The starting design was an antibody Fv modelled against the bacterial iron donor protein CyaY. Its three heavy-chain CDRs lay across an acidic loop and the neighbouring strands, while the light chain made no steady contact. Every structure and binding effect described here was computed, not measured.

Target: MEAESQYFARAKEAFTRIEAAFDQIDVDVVDCERTTSDVITMLFLNGVKCVVNTQRPTQQIWVASNAQAWHFAWDESASKWLDPRREGSELFDTLTRIVVTNASLELEF

Starting design: VH: EVKLDETGGGLVQPGRPMKLSCVASGFVFLFRYINWVRQSPEKGLEWVAQIKKRLKGLETYYSDSVKGRFTISRDDSKSSVYLQMNNLRAEDMGIYYCTSSGRNKYYWGQGTLVTVSA VL: DVVMTQTPLSLPVSLGDQASISCRSSQSLLDSDGNNYLHWYLQKPGQSPKLLIYKASNRYSGVPDRFSGSGSGTDFTLKISRVEAEDLGVYFCSQDLEFPFTFGGGTKLEIK

The predicted pose of the binder on its target:
């Protein structure tokens, strides 16, 4: 499946990008781990978690934090992970906002 | 200033228990893996046990030489880790270090001496 | 278990000499994340081990630039470009990729 193969490649690239961003910061600011092959979990000092997971049946990346959830799908024309049901939120902008809110750190992905 | 302060070592008779404690300061203990590592002249540095951080489910792991006799635990509210050592043997003798690890940060305490003698 | 083999066991030097210490692991320490989970420590008499190099080649904070680490997979080297008196002691390599975590047997750096 060409589309499914592209999804796995793009999701892997996104997860690698997230992990690389956290490798550059002090672990005492925020904890971030690949908790399973399909899940990255962040834990903040205020007790908030942010969970990022692949969702293979819908070919999405899901983010959940503070009782909010985003379902990001690859948008071919924008070449971005977007959630049109959340006003077109972009995956990495959303993660940047979550980290700023919970750790007062402007992290670039 | 980072500090890992081990206490509880001393002289113990073979077959008896002993509990070591380690209190951490100067870093976010909650986010760290914690290990016990011991050192003896005969065996050198030997990893004893690990307790994982909260994000990794606080799972515990032991070297084969201590499985079933030693228990590692942590109390994150007190920034403390413990090693309960039961049925101590002569080969358990040595300096016990509390160590922490997390994303390129590796800290060692100064150690506490455990002597096992009849 | 991953066996860590250090050579030499003793390394006599004169101050100002270059020193080179080898660590070989029985299996690859290179993880899928691209890092080698191999670390170098110095232990001076009466002290706990102090980290010098983490993940094969990264100098720890406060470590002088005369220390360098290299290698990947199973073969690793620690070099000291110009040995100073404060560099004397026992050097250990360690791995924390696979349980049980293991250490090399040590290399004693000492004056000729």
């Amino acid at each position: 499946m060409e589309a499914e193969s592209q999804y796995f490649a793009r999701a892997k690239e996104a997860f690698t990008r997230i992990e690389a961003a956290f490798d550059q910061i002090d672990v005492d600011v925020v904890d971030c781990e690949r908790t399973t092959s399909d899940v990255i979990t962040m834990l903040f000092l205020n007790g908030v978690k942010c969970v990022v997971n692949t969702q293979r049946p819908t070919q999405q990346i899901w983010v959940a934090s503070n009782a909010q959830a985003w379902h990001f799908a690859w948008d071919e024309s924008a070449s971005k992970w977007l959630d049109p049901r959340r006003e077109g939120s972009e995956l990495f902008d959303t993660l940047t906002r979550i980290v700023v809110t919970n750790a007062s750190l402007e992290l670039e992905f | 200033e980072v500090k890992l302060d081990e206490t509880g070592g001393g002289l113990v008779q073979p077959g008896r228990p002993m509990k070591l404690s380690c209190v951490a300061s100067g870093f976010v203990f909650l986010f760290r893996y914690i290990n016990w590592v011991r050192q003896s002249p005969e065996k050198g540095l030997e990893w004893v046990a690990q307790i994982k951080k909260r994000l990794k489910g606080l799972e515990t792991y032991y070297s084969d030489s201590v499985k079933g006799r030693f228990t590692i635990s942590r109390d994150d509210s007190k920034s403390s880790v413990y090693l309960q050592m039961n049925n101590l043997r002569a080969e358990d003798m040595g300096i016990y270090y509390c160590t922490s690890s997390g994303r390129n940060k590796y800290y060692w305490g100064q150690g506490t001496l455990v002597t096992v003698s009849a | 278990d991953v066996v860590m083999t250090q050579t030499p066991l003793s390394l006599p030097v004169s101050l100002g000499d270059q020193a080179s210490i080898s660590c070989r692991s029985s299996q690859s320490l290179l993880d899928s994340d691209g890092n080698n989970y191999l670390h170098w420590y110095l232990q001076k008499p009466g002290q706990s081990p102090k980290l010098l190099i983490y993940k094969a080649s990264n100098r720890y904070s406060g470590v002088p630039d005369r220390f360098s680490g290299s290698g990947s997979g199973t073969d690793f080297t620690l070099k000291i470009s110009r040995v100073e008196a404060e560099d004397l002691g026992v050097y250990f390599c360690s791995q924390d990729l696979e349980f049980p975590f293991t250490f090399g047997g040590g290399t004693k750096l000492e004056i000729k």

Binder residues carry the prefix H: or L: for the heavy or light chain, target residues carry none, and numbering is sequential along each chain. Each step was built on, and compared with, the best design so far, called the baseline.

The first step combined H:F31I, H:K53R, H:L55I and H:K105R. In CDR-H1, H:F31 lay against V27, D28, V30, D31, L43 and L45. In CDR-H2, H:L55 covered D31, C32, E33, T41 and L43, and H:K53 formed salt bridges with D31 and E33. H:K105, in CDR-H3, paired with D26. The variant ranked far lower and could not be placed reliably on the target. Charge and hydrophobic character had been conserved, so side-chain shape probably mattered.

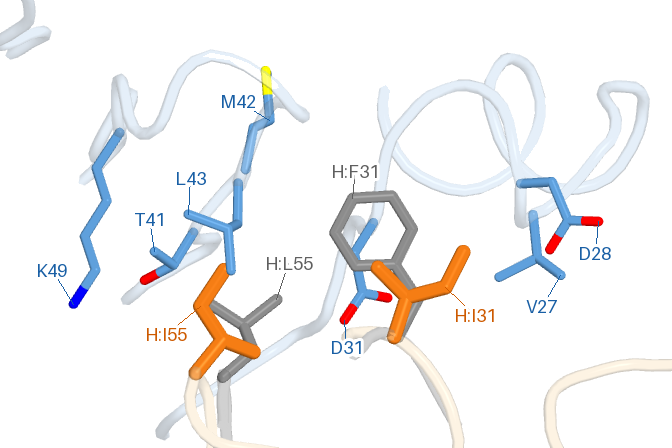
H:L55I and H:F31I laid onto the baseline pose near D31, T41 and L43, with old side chains gray, new ones orange and target residues blue. In every panel, a dashed line is a polar contact in that particular model; some don't hold up in repeat predictions, and the text doesn't count them.

Next came H:F27Y, H:F31N and H:R103Y. H:F27 only grazed D28, whereas H:R103, in CDR-H3, hydrogen-bonded to the backbone of F22, I25 and V30 and touched D23 and V27. The set was predicted to be strongly deleterious, with no dependable pose. Losing a cation and the phenyl ring of H:F31 together may have been too much.

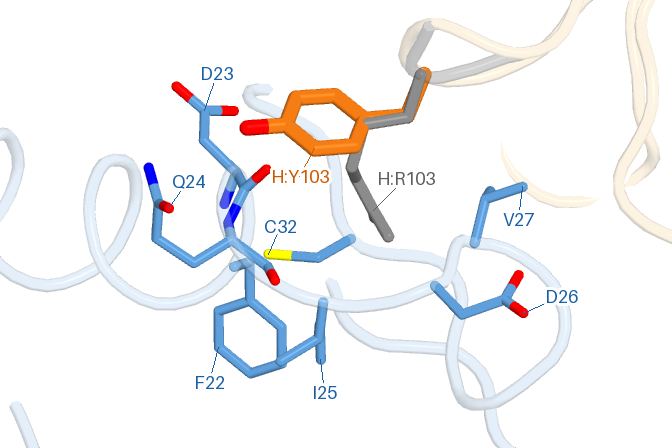
H:R103Y laid onto the baseline pose near F22, D23, I25 and V27.

H:F31N was then made alone, replacing the ring that reached from the loop to L43 and L45. This design was expected to be a weaker binder. Asparagine gained a hydrogen bond to the V27 backbone and still touched D31, but let go of D28, V30 and both leucines. The polar bond apparently could not repay the lost hydrophobic contact.

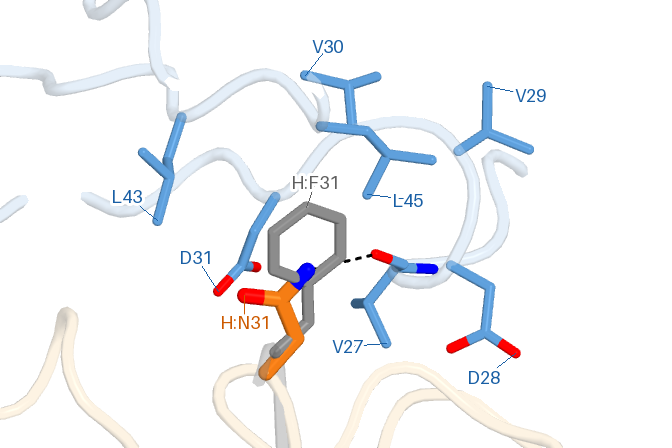
H:F31N beside V27, V30, D31, L43 and L45.

The fourth step brought together H:F27H, H:V28T, H:R32P and H:R103K. H:V28 touched D28 and L45 and bonded to D28 through its backbone, while H:R32 leaned on V27 and formed a salt bridge with D28. The variant underperformed badly in silico, and its position was uncertain. Proline cannot donate a hydrogen bond and may have distorted CDR-H1, though its effect was not isolated.

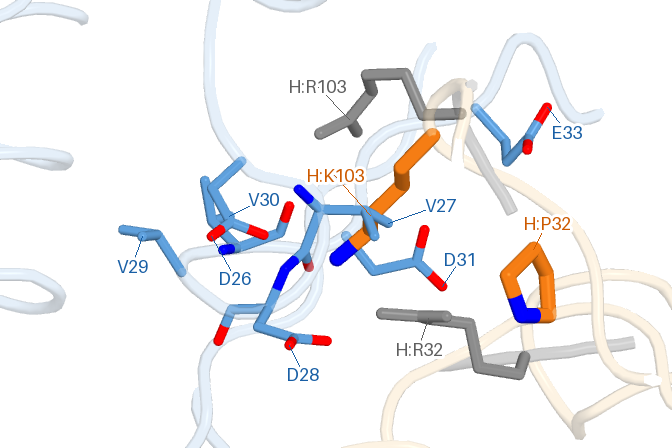
H:R103K and H:R32P laid onto the baseline pose near D26, V27, D28 and V30.

H:F31W, H:R32K, H:K53I and H:K56T followed, altering the ring beside the leucines, the partner of D28, and the CDR-H2 lysines that touched E33. The result ranked much lower, without a trustworthy pose. Removing positive charge opposite D31 and E33 was a plausible cause, as was the bulk of tryptophan.

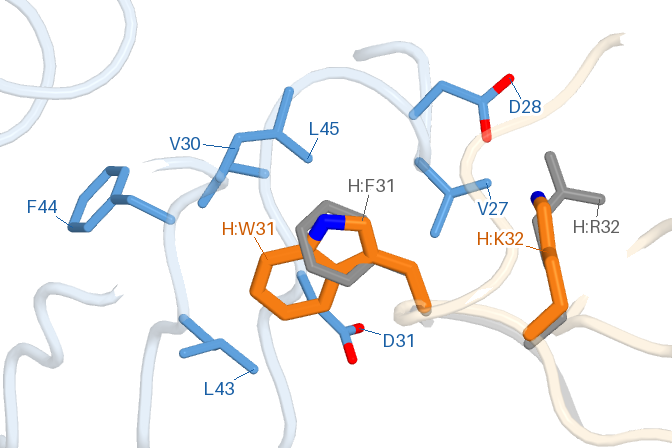
H:F31W and H:R32K laid onto the baseline pose near D28, V30, L43 and L45.

In the sixth step, H:F27S, H:F31M and H:R103Y changed the peripheral phenylalanine, the central one and the arginine that held the target's backbone. A much weaker binder was expected. The Fv settled in a different pose, with H:M31 making no lasting contact and H:Y103 against E19 and A20, its backbone bonded to D23. The original arrangement seemed to depend on one or both of the replaced central residues.

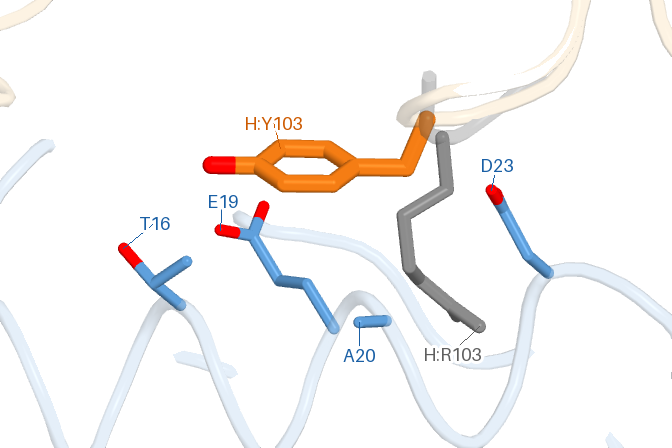
H:R103Y near E19, A20 and D23, with the old binder laid onto the new pose.

H:G102N added a side chain in CDR-H3, where glycine had scarcely reached V27. The change was predicted to be beneficial and entered the baseline. Asparagine rested on V27 and hydrogen-bonded to D31, probably filling unused space while satisfying a carboxylate. H:Y33 also gained a hydrogen bond to E33 and H:L55 reached M42, although H:F31 and H:R32 slipped off V27 and H:K56 off E33.

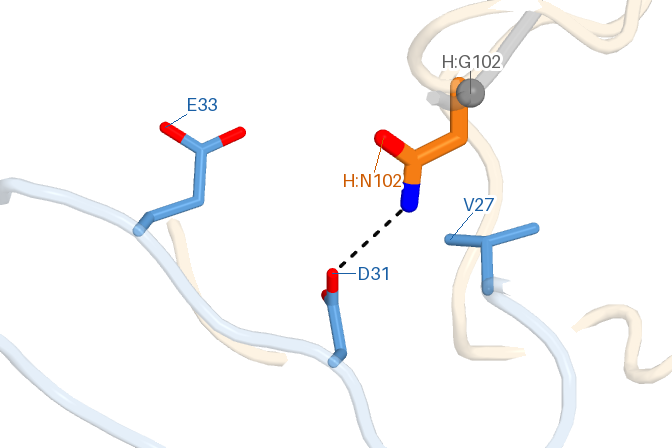
H:G102N with V27, D31 and E33.

The eighth step applied H:F31Q, H:L55F and H:R103K to the two hydrophobic residues sharing L43 and to the arginine bonded to the F22 and I25 backbone. It ranked far below the baseline and yielded no reliable pose. Glutamine may have covered the leucines poorly, and phenylalanine may have crowded the strands.

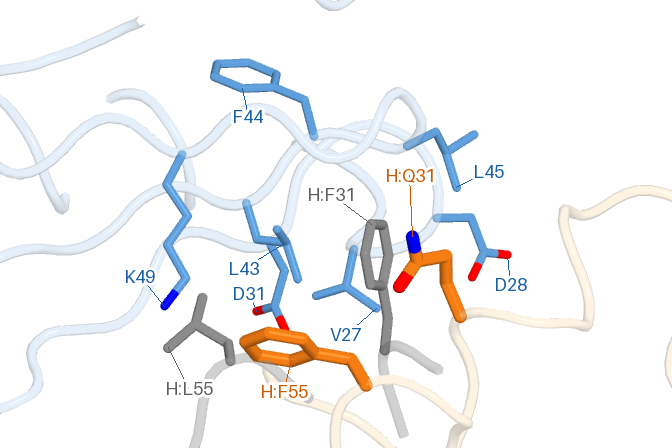
H:F31Q and H:L55F near D31, L43 and L45.

H:F27E, H:F31I, H:Y33D and H:R54I came next. Beyond the phenylalanines facing D28, these replaced the tyrosine bonded to E33 and a CDR-H2 arginine lying on L43. The combination was predicted to be highly deleterious. H:I31 kept only D31, H:D33 made no steady contact, H:I54 hardly met L43, and H:V28 lost D28. Uncovering the leucines and bringing acids toward an acidic surface probably both hurt.

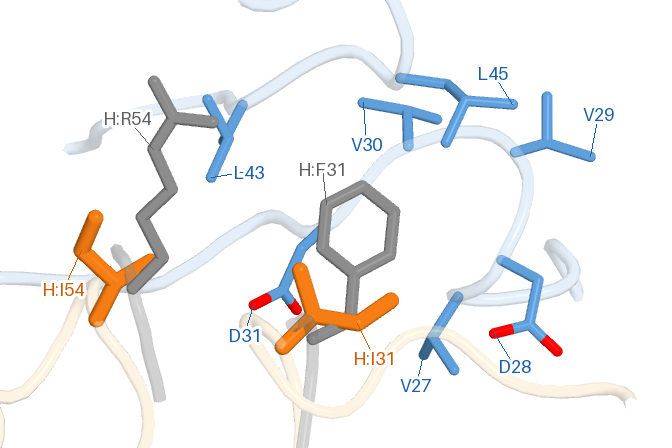
H:F31I and H:R54I near D31, L43 and L45.

The tenth step joined H:F31I, H:R32Y, H:Y33R and H:L55S, affecting both hydrophobic contacts on L43, the salt bridge to D28 and the hydrogen bond to E33. The variant underperformed by a wide margin in silico. H:Y32 bonded to D28 and H:S55 to E33, but H:R33 found no partner, and neither H:I31 nor H:S55 reached L43. Again, new hydrogen bonds seemed unable to replace hydrophobic packing.

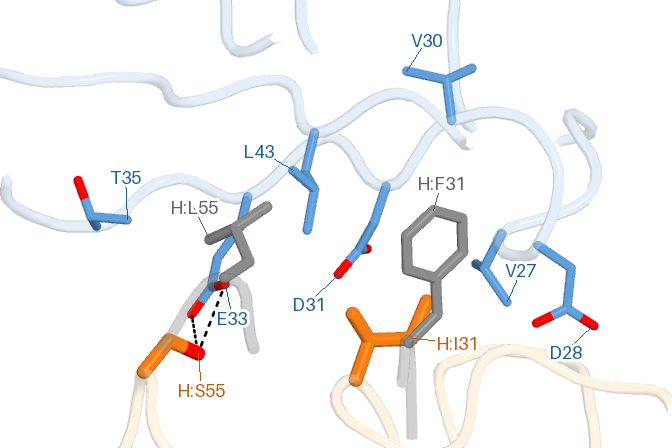
H:F31I and H:L55S near V27, D31, E33 and L43.

H:V28T, H:R32Y and H:R54A then changed the valine against D28 and L45, the arginine paired with D28 and the arginine on L43. This design was expected to be a stronger binder and became the baseline. Threonine kept the valine's contacts and added a hydrogen bond to the D28 backbone, while tyrosine both bonded to and lay against D28. Alanine barely reached L43, and H:R103 traded the backbone of I25 for that of C32. A closer fit around D28 may explain the gain, but no change was tested alone. H:V28T and H:R32Y had each appeared in losing sets, where the accompanying changes were probably responsible.

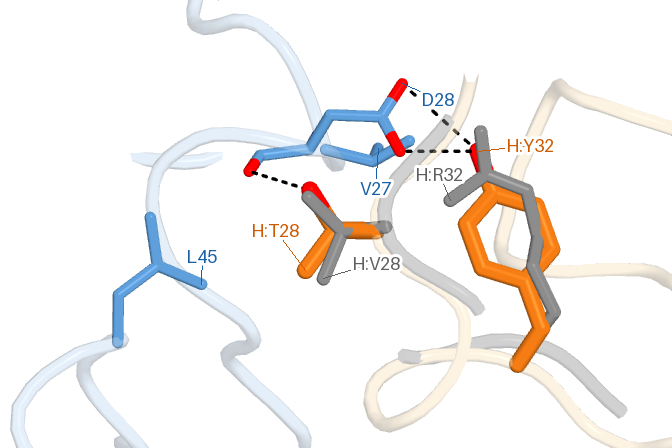
H:V28T and H:R32Y with V27, D28 and L45.

The twelfth step comprised H:F27M, H:F31L, H:K53N and H:N102Q. Besides the peripheral H:F27, it altered the ring on the leucines, the lysine bridging D31 and E33, and the asparagine bonded to D31. It ranked far lower, and no convincing pose emerged. Disturbing several partners of D31 at once was a possible reason.

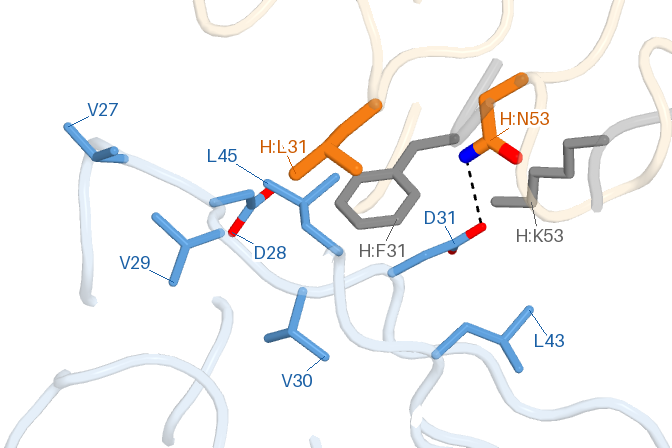
H:F31L and H:K53N near D31, L43 and L45.

H:L30I exchanged a CDR-H1 leucine that only brushed L43 and L45. It was predicted to be about neutral and was not kept. Isoleucine brushed L45 alone, and H:F31 picked up V29. This position on the rim apparently contributed little with either isomer.

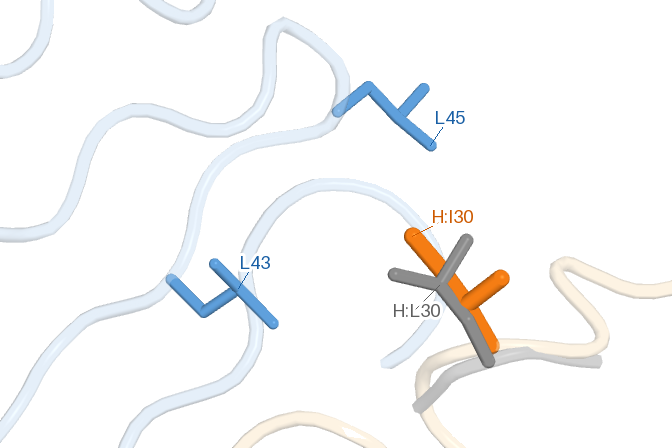
H:L30I beside L43 and L45.

H:Y32D, H:L55I and H:R103V replaced the tyrosine on D28, the leucine across the strands and the arginine that now paired with D23 and bonded to the C32 backbone. The variant was expected to be a far weaker binder. Aspartate put a like charge beside D28, valine kept only V27, and H:Y33 and H:N102 lost their hydrogen bonds. Isoleucine retained all the leucine's contacts except C32, so repulsion and the missing cation were the likelier causes.

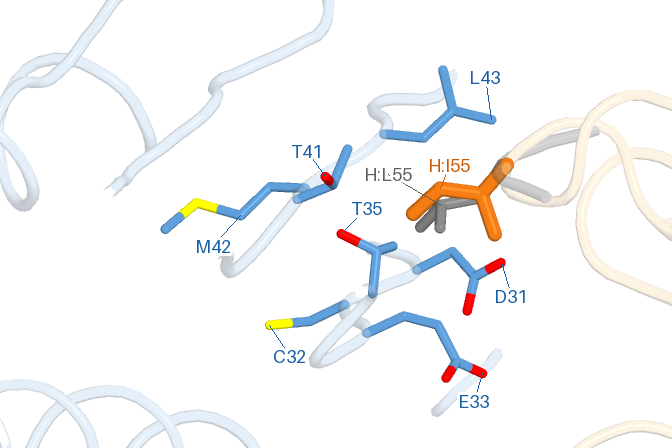
H:L55I against D31, E33, T41, M42 and L43.

The fifteenth step combined H:K56R, H:L58Y, H:R103K and L:L97Y. H:K56 by now formed a salt bridge with E33 and H:R103 still engaged D23, V27 and C32, while neither leucine had a steady target contact. The variant outperformed the baseline in silico, and all four changes were kept. H:R56 preserved the salt bridge and also reached T35, bonding to its backbone, which may account for the gain. H:K103 reproduced the arginine's contacts, suggesting that lysine had not been the main problem in earlier sets. Both tyrosines stayed clear of the target, so contacts did not explain any part they played.

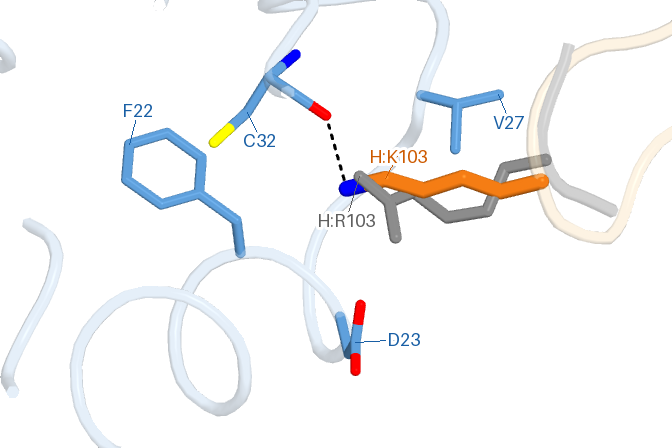
H:R103K with F22, D23, V27 and C32.

This design was the best overall and ranked far higher than the start, with a confidently predicted interface. It carried H:V28T, H:R32Y, H:R54A, H:K56R, H:L58Y, H:G102N, H:R103K and L:L97Y.

Final design: VH: EVKLDETGGGLVQPGRPMKLSCVASGFTFLFYYINWVRQSPEKGLEWVAQIKKALRGYETYYSDSVKGRFTISRDDSKSSVYLQMNNLRAEDMGIYYCTSSNKNKYYWGQGTLVTVSA VL: DVVMTQTPLSLPVSLGDQASISCRSSQSLLDSDGNNYLHWYLQKPGQSPKLLIYKASNRYSGVPDRFSGSGSGTDFTLKISRVEAEDLGVYFCSQDYEFPFTFGGGTKLEIK

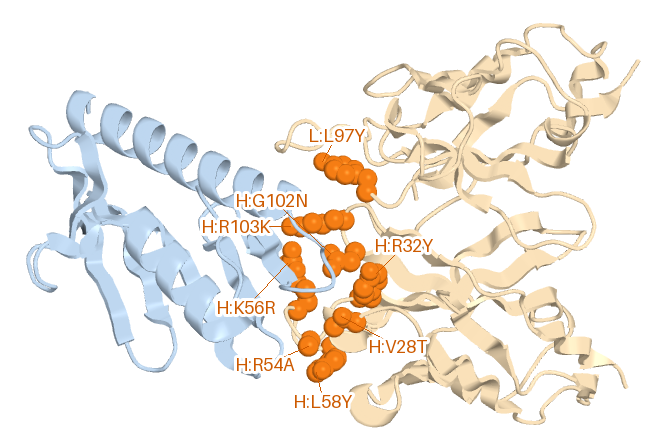
The whole final complex, with the target pale blue, the binder pale orange and side chains that differ from the start as orange spheres.

The predictions favored a hydrophobic centre ringed by cations and hydrogen-bond donors. The centre was H:F31 over V30, L43 and L45, with H:L55 along the strands. Every variant replacing either ranked lower, although only H:F31N was tested alone. Around them, the models preferred lysine at H:53 for D31 and E33, arginine at H:56 for E33 and T35, and lysine or arginine at H:103 for D23 and the nearby backbone. Neutral donors suited the remaining sites: H:T28 and H:Y32 at D28, H:Y33 at E33, and H:N102 at V27 and D31, the only gain traced to a single change. The predictions argued against placing acids opposite this acidic surface, removing the cations at H:53 or H:103, and trading the central hydrophobic contacts for polar ones.